# A nanobody against a NUMOD4 domain-containing protein

The nanobody covers a patchwork of helices, strands and loops on a NUMOD4 domain-containing protein from Limosilactobacillus, where hydrophobic side chains lie among charged ones. All structures and binding effects described here come from a prediction model, not from experiments.

Target: MIEIWRKIKSFPNYQISNLGNVKNIVTNRKISQWKKENGYLQVTLHANGIKRNLYVHRLVAEAFVPNPQKLSDVNHIDEDKSNNCVTNLEWMTHLANCNYGNRGSKISSQLSKPVIQMDLSGNIIQRFPSLISVNKAGFGFGNVANVCLGTKEKAYGYRWRYERSK

Starting nanobody: QVQLVESGGGLVQAGGSLRLSCAASGFTFSVWRMEWYRQAPGKEREGLALIFHPGHGTRYADSVKGRFTISRDNAKNTVYLQMNSLKPEDTAVYYCNVKILTGSGILRSYWGQGTQVTVSA

A model of the two together, with the target as the first chain:
Amino acid sequence: MIEIWRKIKSFPNYQISNLGNVKNIVTNRKISQWKKENGYLQVTLHANGIKRNLYVHRLVAEAFVPNPQKLSDVNHIDEDKSNNCVTNLEWMTHLANCNYGNRGSKISSQLSKPVIQMDLSGNIIQRFPSLISVNKAGFGFGNVANVCLGTKEKAYGYRWRYERSK
Amino acid sequence: QVQLVESGGGLVQAGGSLRLSCAASGFTFSVWRMEWYRQAPGKEREGLALIFHPGHGTRYADSVKGRFTISRDNAKNTVYLQMNSLKPEDTAVYYCNVKILTGSGILRSYWGQGTQVTVSA
């Protein structure tokens, strides 16, 4: 694949390639990349006294992948977060990205647990088949999950728990 | 000029098999990911399978996993979709797709015209 370089918006002395490389165009030197604990690769860029840590996969997608729907997340199609080649990247919603592939299998298990909504006296108000359905009903699933896990006592004026499996 | 031409569609009974082909031209076929989609009347177009360039693997939608197999022949610039255990709900127009960096440096999507697959009960 032929390597194509484009300037990085807000960092005019740097370019990003379709292969996931970053270079300083003044020195013509490639910028070292480092892996965060979450597995994503970053670079540190400087412009006008400003220093920023930037995700390489986002730099590639912003430069080369059209995003007419203005989706928020960039997914690695092969699930290898170090493979920032443009052919491996796509824009998607945060929810879809959380559910993708094997990652989605693990996260989906947490999000698909049945949830019971209760009043403060413990009376059951409603059963939800999942945290996703709780979110569709207008409740933040993070706050509800924290109540179900015991890290919070209540959320939105209700008590919440996971339904016992089996 | 990028061209994708699907073929191999037709009428088949439930439980049967079909093999679709997509002949590609106008780009360096061997370095790009190829995809199959389908669209039934009144439904959104859905992705079914993708195949990376050689050595990098394949992925499948849950609805077709285990029944459909994507493959490619880089010598013939052709991608295939082997469809087994076909069901009436597999009835759709099937499309081949590629996304290529153009001279503008922007990834562009190219589609074939599609091939009709009809699965009778």

Numbering is sequential along each chain. In CDR1, V31 and W32 cover target M1, while R33 hydrogen-bonds to the backbone of target T87. In CDR2, L50 and F52 rest on target I77, and R59 pairs with target E79. CDR3 sets L101 against target I4, N18, F64 and V86, while its residues 105 to 107 reach target R6 and the stretch from F64 to P66. This design is our first reference, the running best on which each round builds.

## The CDR2 face and its flanking loops

Round 1 combines P54I with I106L and is predicted to destabilize the complex severely. Binder P54 has no steady contact, and I106 lies on target P66. The variant cannot be placed with confidence, so contacts cannot tell us which swap is responsible.

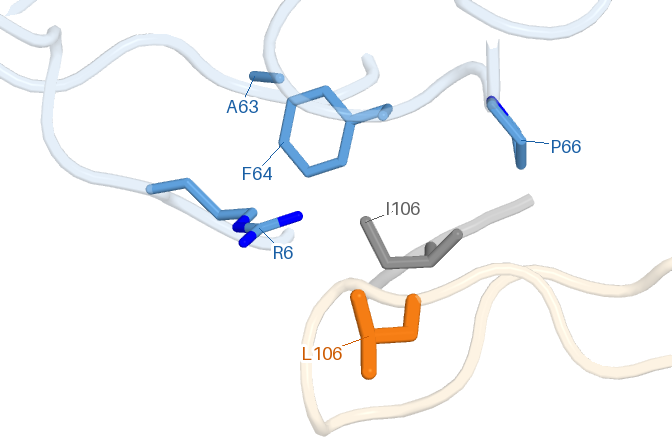
I106L beside target R6, A63, F64 and P66, with the old side chain gray, the new one orange and the target blue. Here and below, any dashes link polar atoms that lie close in one sampled model; only those that persist from model to model count as bonds in the text.

Round 2, V31I with F52L, is predicted to stabilize the complex and becomes the reference. Binder I31 still covers target M1, and L52 keeps target I77 and D78 but leaves N88. The nanobody shifts, bringing its R33 onto target I77 and moving R59's salt bridge from target E79 to E90. Possibly leucine allows a seating that the rigid ring does not.

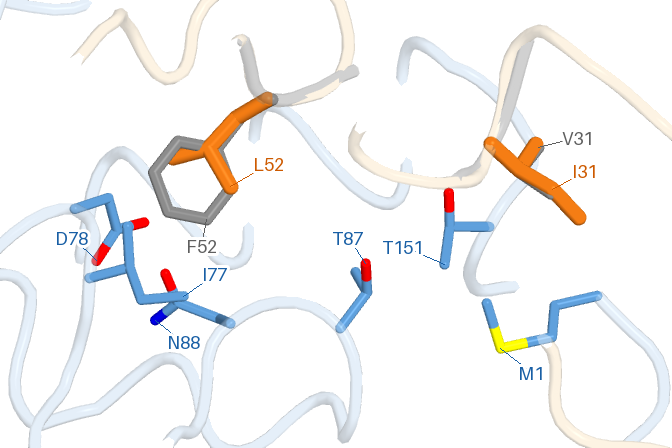
F52L and V31I near target M1, I77, D78 and N88, with the old binder laid onto the new pose.

## CDR3 and the contacts at target M1 and I77

In round 3, I31V and L107F bring a large predicted destabilization. Binder V31 stays on target M1. Binder L107 makes a main-chain hydrogen bond with target F64 and nestles against V65 and V86; phenylalanine gives these up for target P66, which binder I106 loses. The ring probably pulls this stretch of CDR3 out of register.

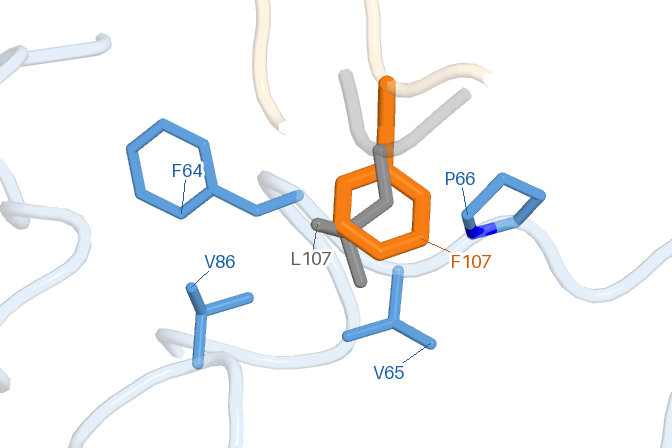
L107F with target F64, V65, P66 and V86.

Round 4 introduces I31Q and L52Q, which are predicted to destabilize the complex greatly. No convincing arrangement emerges. Polar amides are likely poor substitutes for hydrocarbon against target M1 and I77.

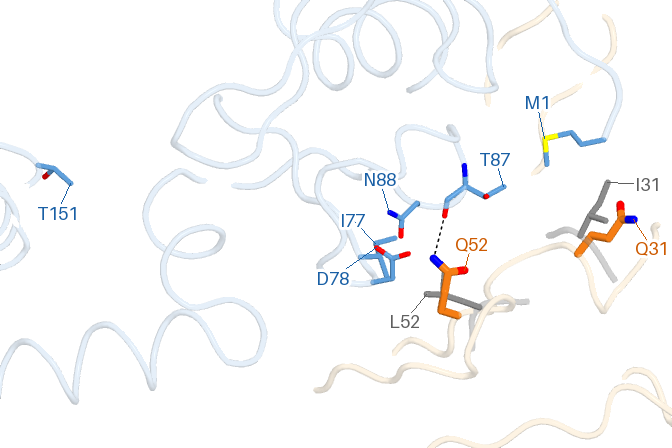
L52Q and I31Q with target M1, I77 and D78.

G105K and L107G, in round 5, are also predicted to be strongly destabilizing, and leave the placement uncertain. Glycine removes the side chain that covers target V65 and V86, while lysine adds a positive charge where the binder's backbone bonds to target R6. Either could be costly.

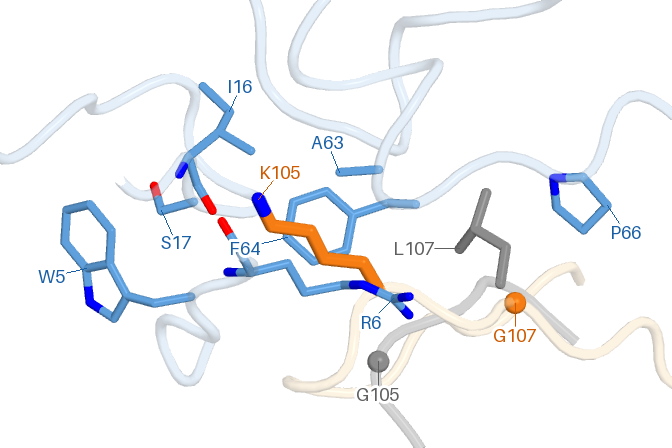
L107G and G105K laid onto the reference pose, near target R6, A63, F64 and P66.

Round 6 pairs I31D with L101E, and the predicted destabilization is again large. There is no reliable model of the new contacts, but both acids replace hydrophobic residues. Burying glutamate among target I4, F64 and V86 would presumably strip away its water without offering a countercharge.

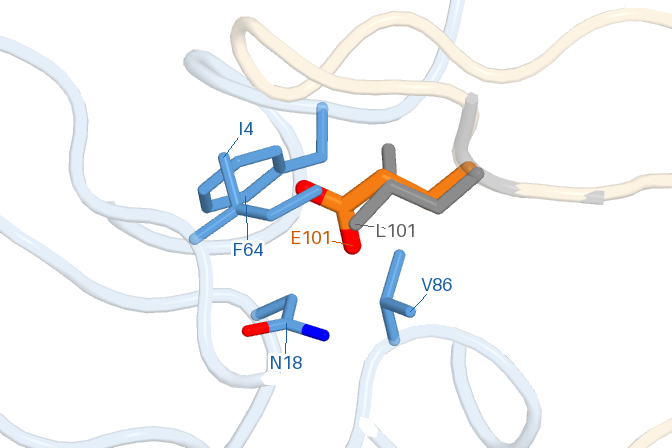
L101E laid onto the reference pose, among target I4, N18, F64 and V86.

## CDR3 along target R6 and F64

Round 7 brings I31F and I106M, which together are predicted to stabilize the complex and are carried forward. Binder F31 remains on target M1. Where I106 touches target R6 and P66, M106 lies along A63, F64 and P66, and binder S104 gains a backbone hydrogen bond to target R6. Unbranched, flexible methionine may follow this surface more closely, though the round does not separate the swaps.

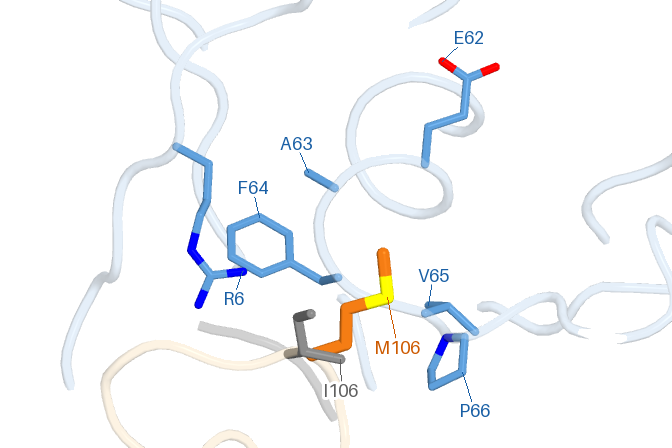
I106M with target R6, A63, F64 and P66.

With F31V and G105A in round 8, predicted stability is essentially unchanged, and the reference stays. Valine still meets target M1, and alanine keeps the backbone bond to target R6. Unless the effects cancel, binder position 31 needs no ring and 105 has room for a methyl group.

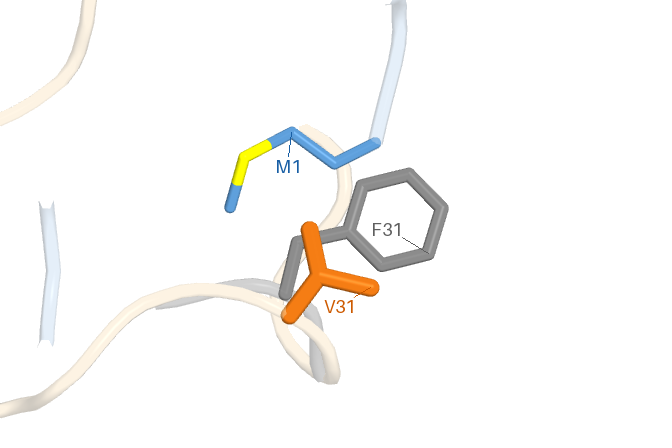
F31V beside target M1.

Round 9, L101I plus M106A, is predicted to destabilize the complex sharply. The variant finds no dependable placement. Isoleucine branches closer to the backbone and may fit poorly against target I4, N18 and F64, while alanine is probably too short to span target A63 to P66.

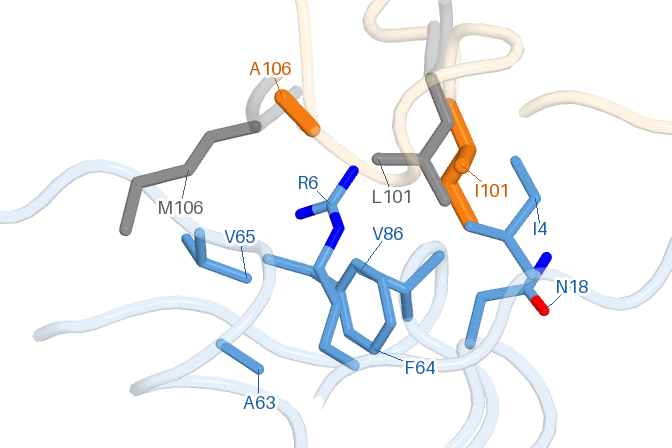
L101I and M106A laid onto the reference pose, near target I4, N18, A63 and F64.

## Around target I77 and P66

L52I and M106W follow in round 10 and are predicted to destabilize the complex. Binder I52 keeps target I77 but trades D78 for N88. Tryptophan spreads over target R6 and A63 through P66, and binder R33 gains a bond to the backbone of target L89, but S104 loses its bond to target R6. The broader coverage apparently does not repay what is disturbed.

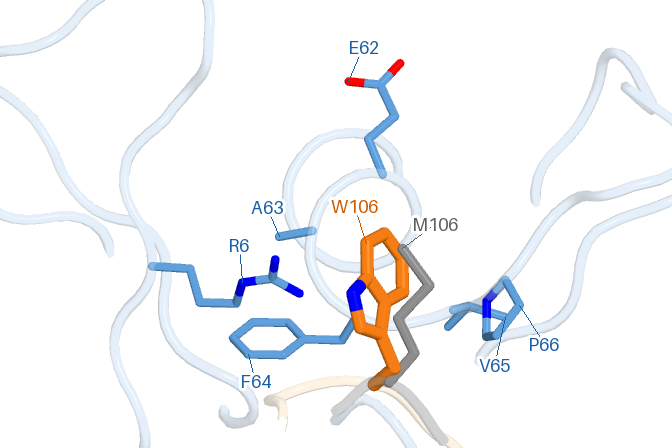
M106W with target R6 and E62 through P66, the old binder laid onto the new pose.

For round 11, F31V with L52Y, the prediction is a strong destabilization. Tyrosine retains target I77 and hydrogen-bonds to E90, but the nanobody shifts and its V31 moves from target M1 to T87. Binder R33 leaves target I77 and the T87 backbone for a salt bridge with E90; binder L50 also loses I77, while H56 reaches target D78. The new polar bonds seem a poor exchange for the packing around I77.

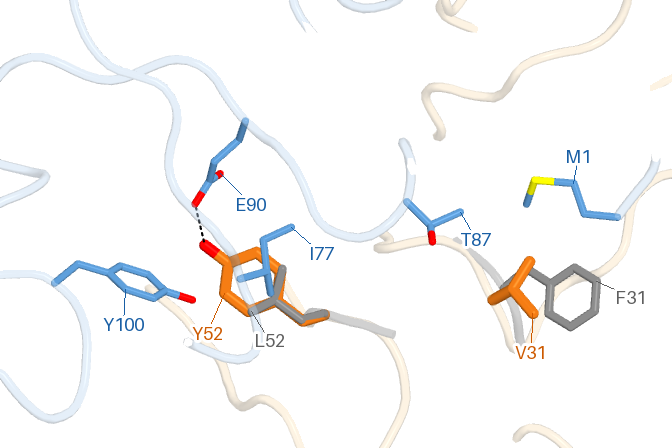
L52Y and F31V with target M1, I77, T87 and E90, the old binder laid onto the new pose.

Round 12 makes L52V and H53F, a pair predicted to destabilize the complex. Valine exchanges target D78 for N88, and phenylalanine, like histidine, only grazes target T87. The nanobody moves and its M106 loses target A63, suggesting that changes in CDR2 can reach CDR3.

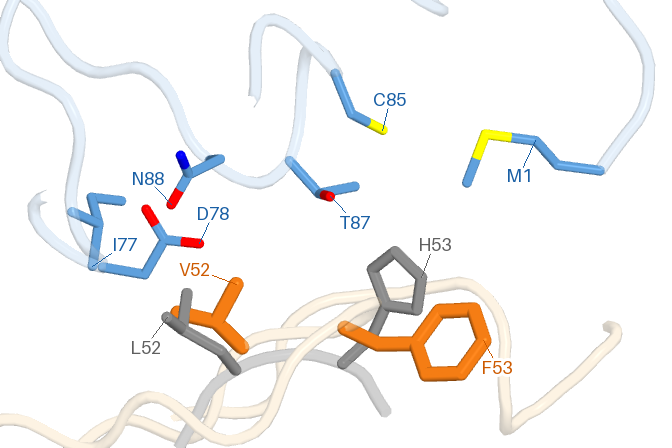
L52V and H53F with target I77, D78, T87 and N88.

## CDR3 and its coupling to CDR2

In round 13, S104A and M106I are predicted to be destabilizing. Alanine preserves the backbone bond to target R6, which needs no hydroxyl. In the shifted complex, isoleucine merely brushes target R6, A63, F64 and P66, so looser packing is the likelier cause.

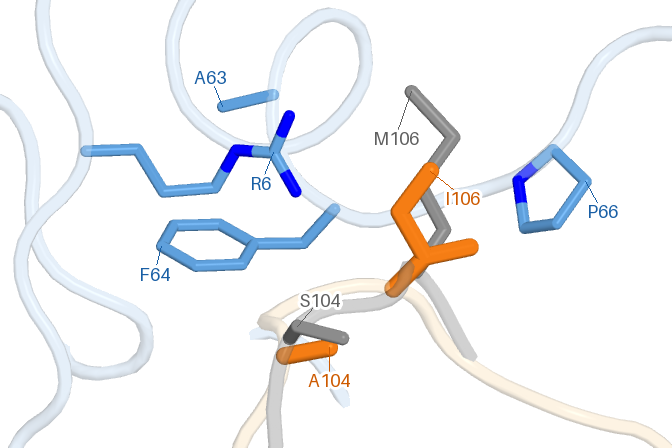
M106I and S104A with target R6, A63, F64 and P66, the old binder laid onto the new pose.

Round 14 combines G105R with L107F and is predicted to destabilize the complex heavily. Without a trustworthy structure, we can only suspect that arginine repels target R6, or that phenylalanine again breaks the main-chain pairing with target F64.

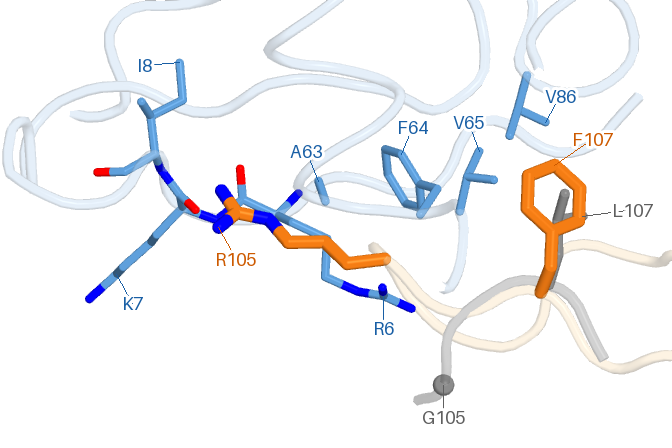
L107F and G105R laid onto the reference pose, near target R6, F64, V65 and V86.

L52V and L101M, in round 15, produce a large predicted destabilization. Valine holds only target I77, while methionine keeps target I4, N18 and F64 and adds V86. As the nanobody shifts, its R33 bonds to the backbone of target L89 and M106 reaches target V65. Beyond the loss of target D78, the contacts do little to explain the result.

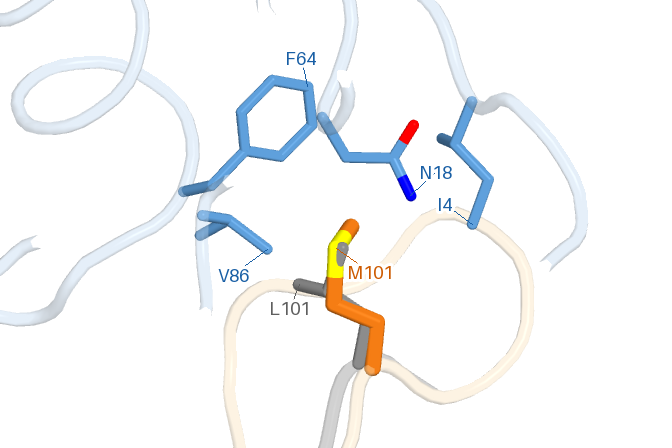
L101M among target I4, N18, F64 and V86.

Round 16, L52F with M106L, is predicted to destabilize the complex greatly. Phenylalanine regains target N88 and the nanobody shifts: its R59 returns from target E90 to E79, and R33 leaves target I77. This reverses round 2, suggesting that binder position 52 sets the seating. In CDR3, L106 misses target A63 and L107 loses target V65.

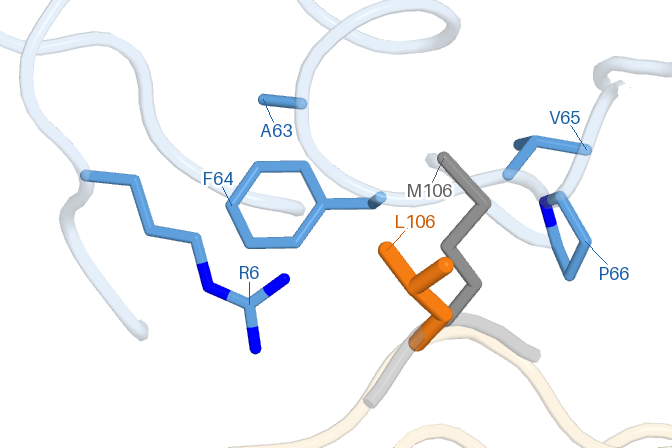
M106L with target A63, F64, V65 and P66, the old binder laid onto the new pose.

Round 17 tries L101F and S104T, with severe destabilization predicted. Phenylalanine still meets target I4, N18 and F64, and threonine keeps the backbone bond to target R6, but binder L107 loses target V65. Added bulk may strain the loop, although the contacts hardly account for so large an effect.

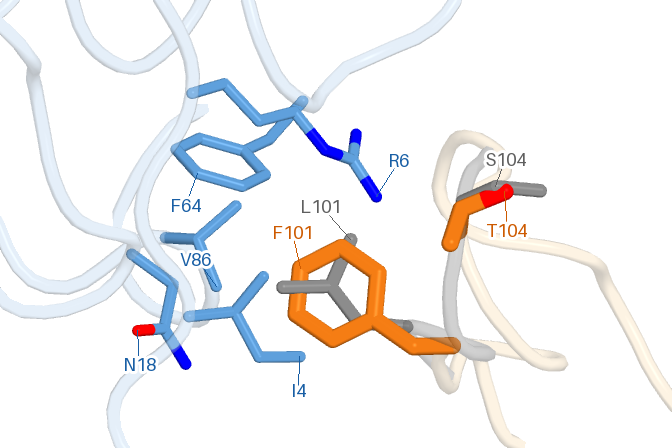
L101F and S104T with target I4, R6, N18 and F64.

## The whole interface

The best design is that of round 7, carrying V31F, F52L and I106M relative to the start. It is predicted to form a far more stable complex than the starting nanobody, with moderate confidence in the modelled interface.

Final nanobody: QVQLVESGGGLVQAGGSLRLSCAASGFTFSFWRMEWYRQAPGKEREGLALILHPGHGTRYADSVKGRFTISRDNAKNTVYLQMNSLKPEDTAVYYCNVKILTGSGMLRSYWGQGTQVTVSA

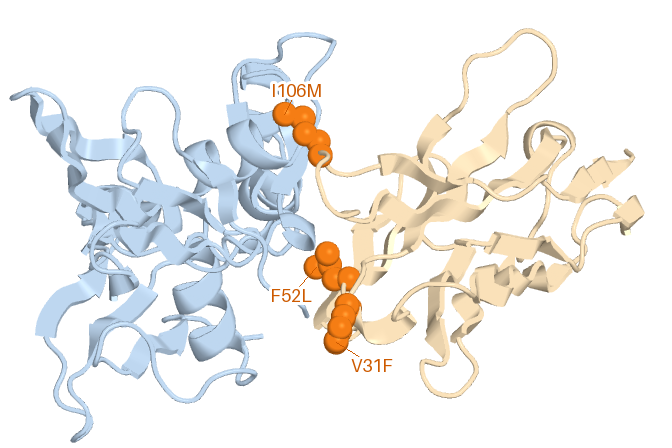
The final complex, with the target pale blue, the binder pale orange and side chains that differ from the start as orange spheres.

The predictions favor a binder that covers two hydrophobic patches with side chains of moderate size, though paired swaps make each preference an inference. Around target F64, they favor leucines at binder 101 and 107 and methionine at 106, with backbone bonds to target F64 and R6 and small residues at binder 104 and 105. Around target I77, they favor leucine at binder 52, supported by L50, R33 and the R59 salt bridge to target E90. Target M1 appears to accept several hydrophobic residues at binder 31.

They disfavor polar or charged replacements at these hydrophobic contacts, long basic side chains beside target R6, and rings at binder 52, 101, 106 or 107. Preserving the fit at both patches appears to matter more than adding contacts at either.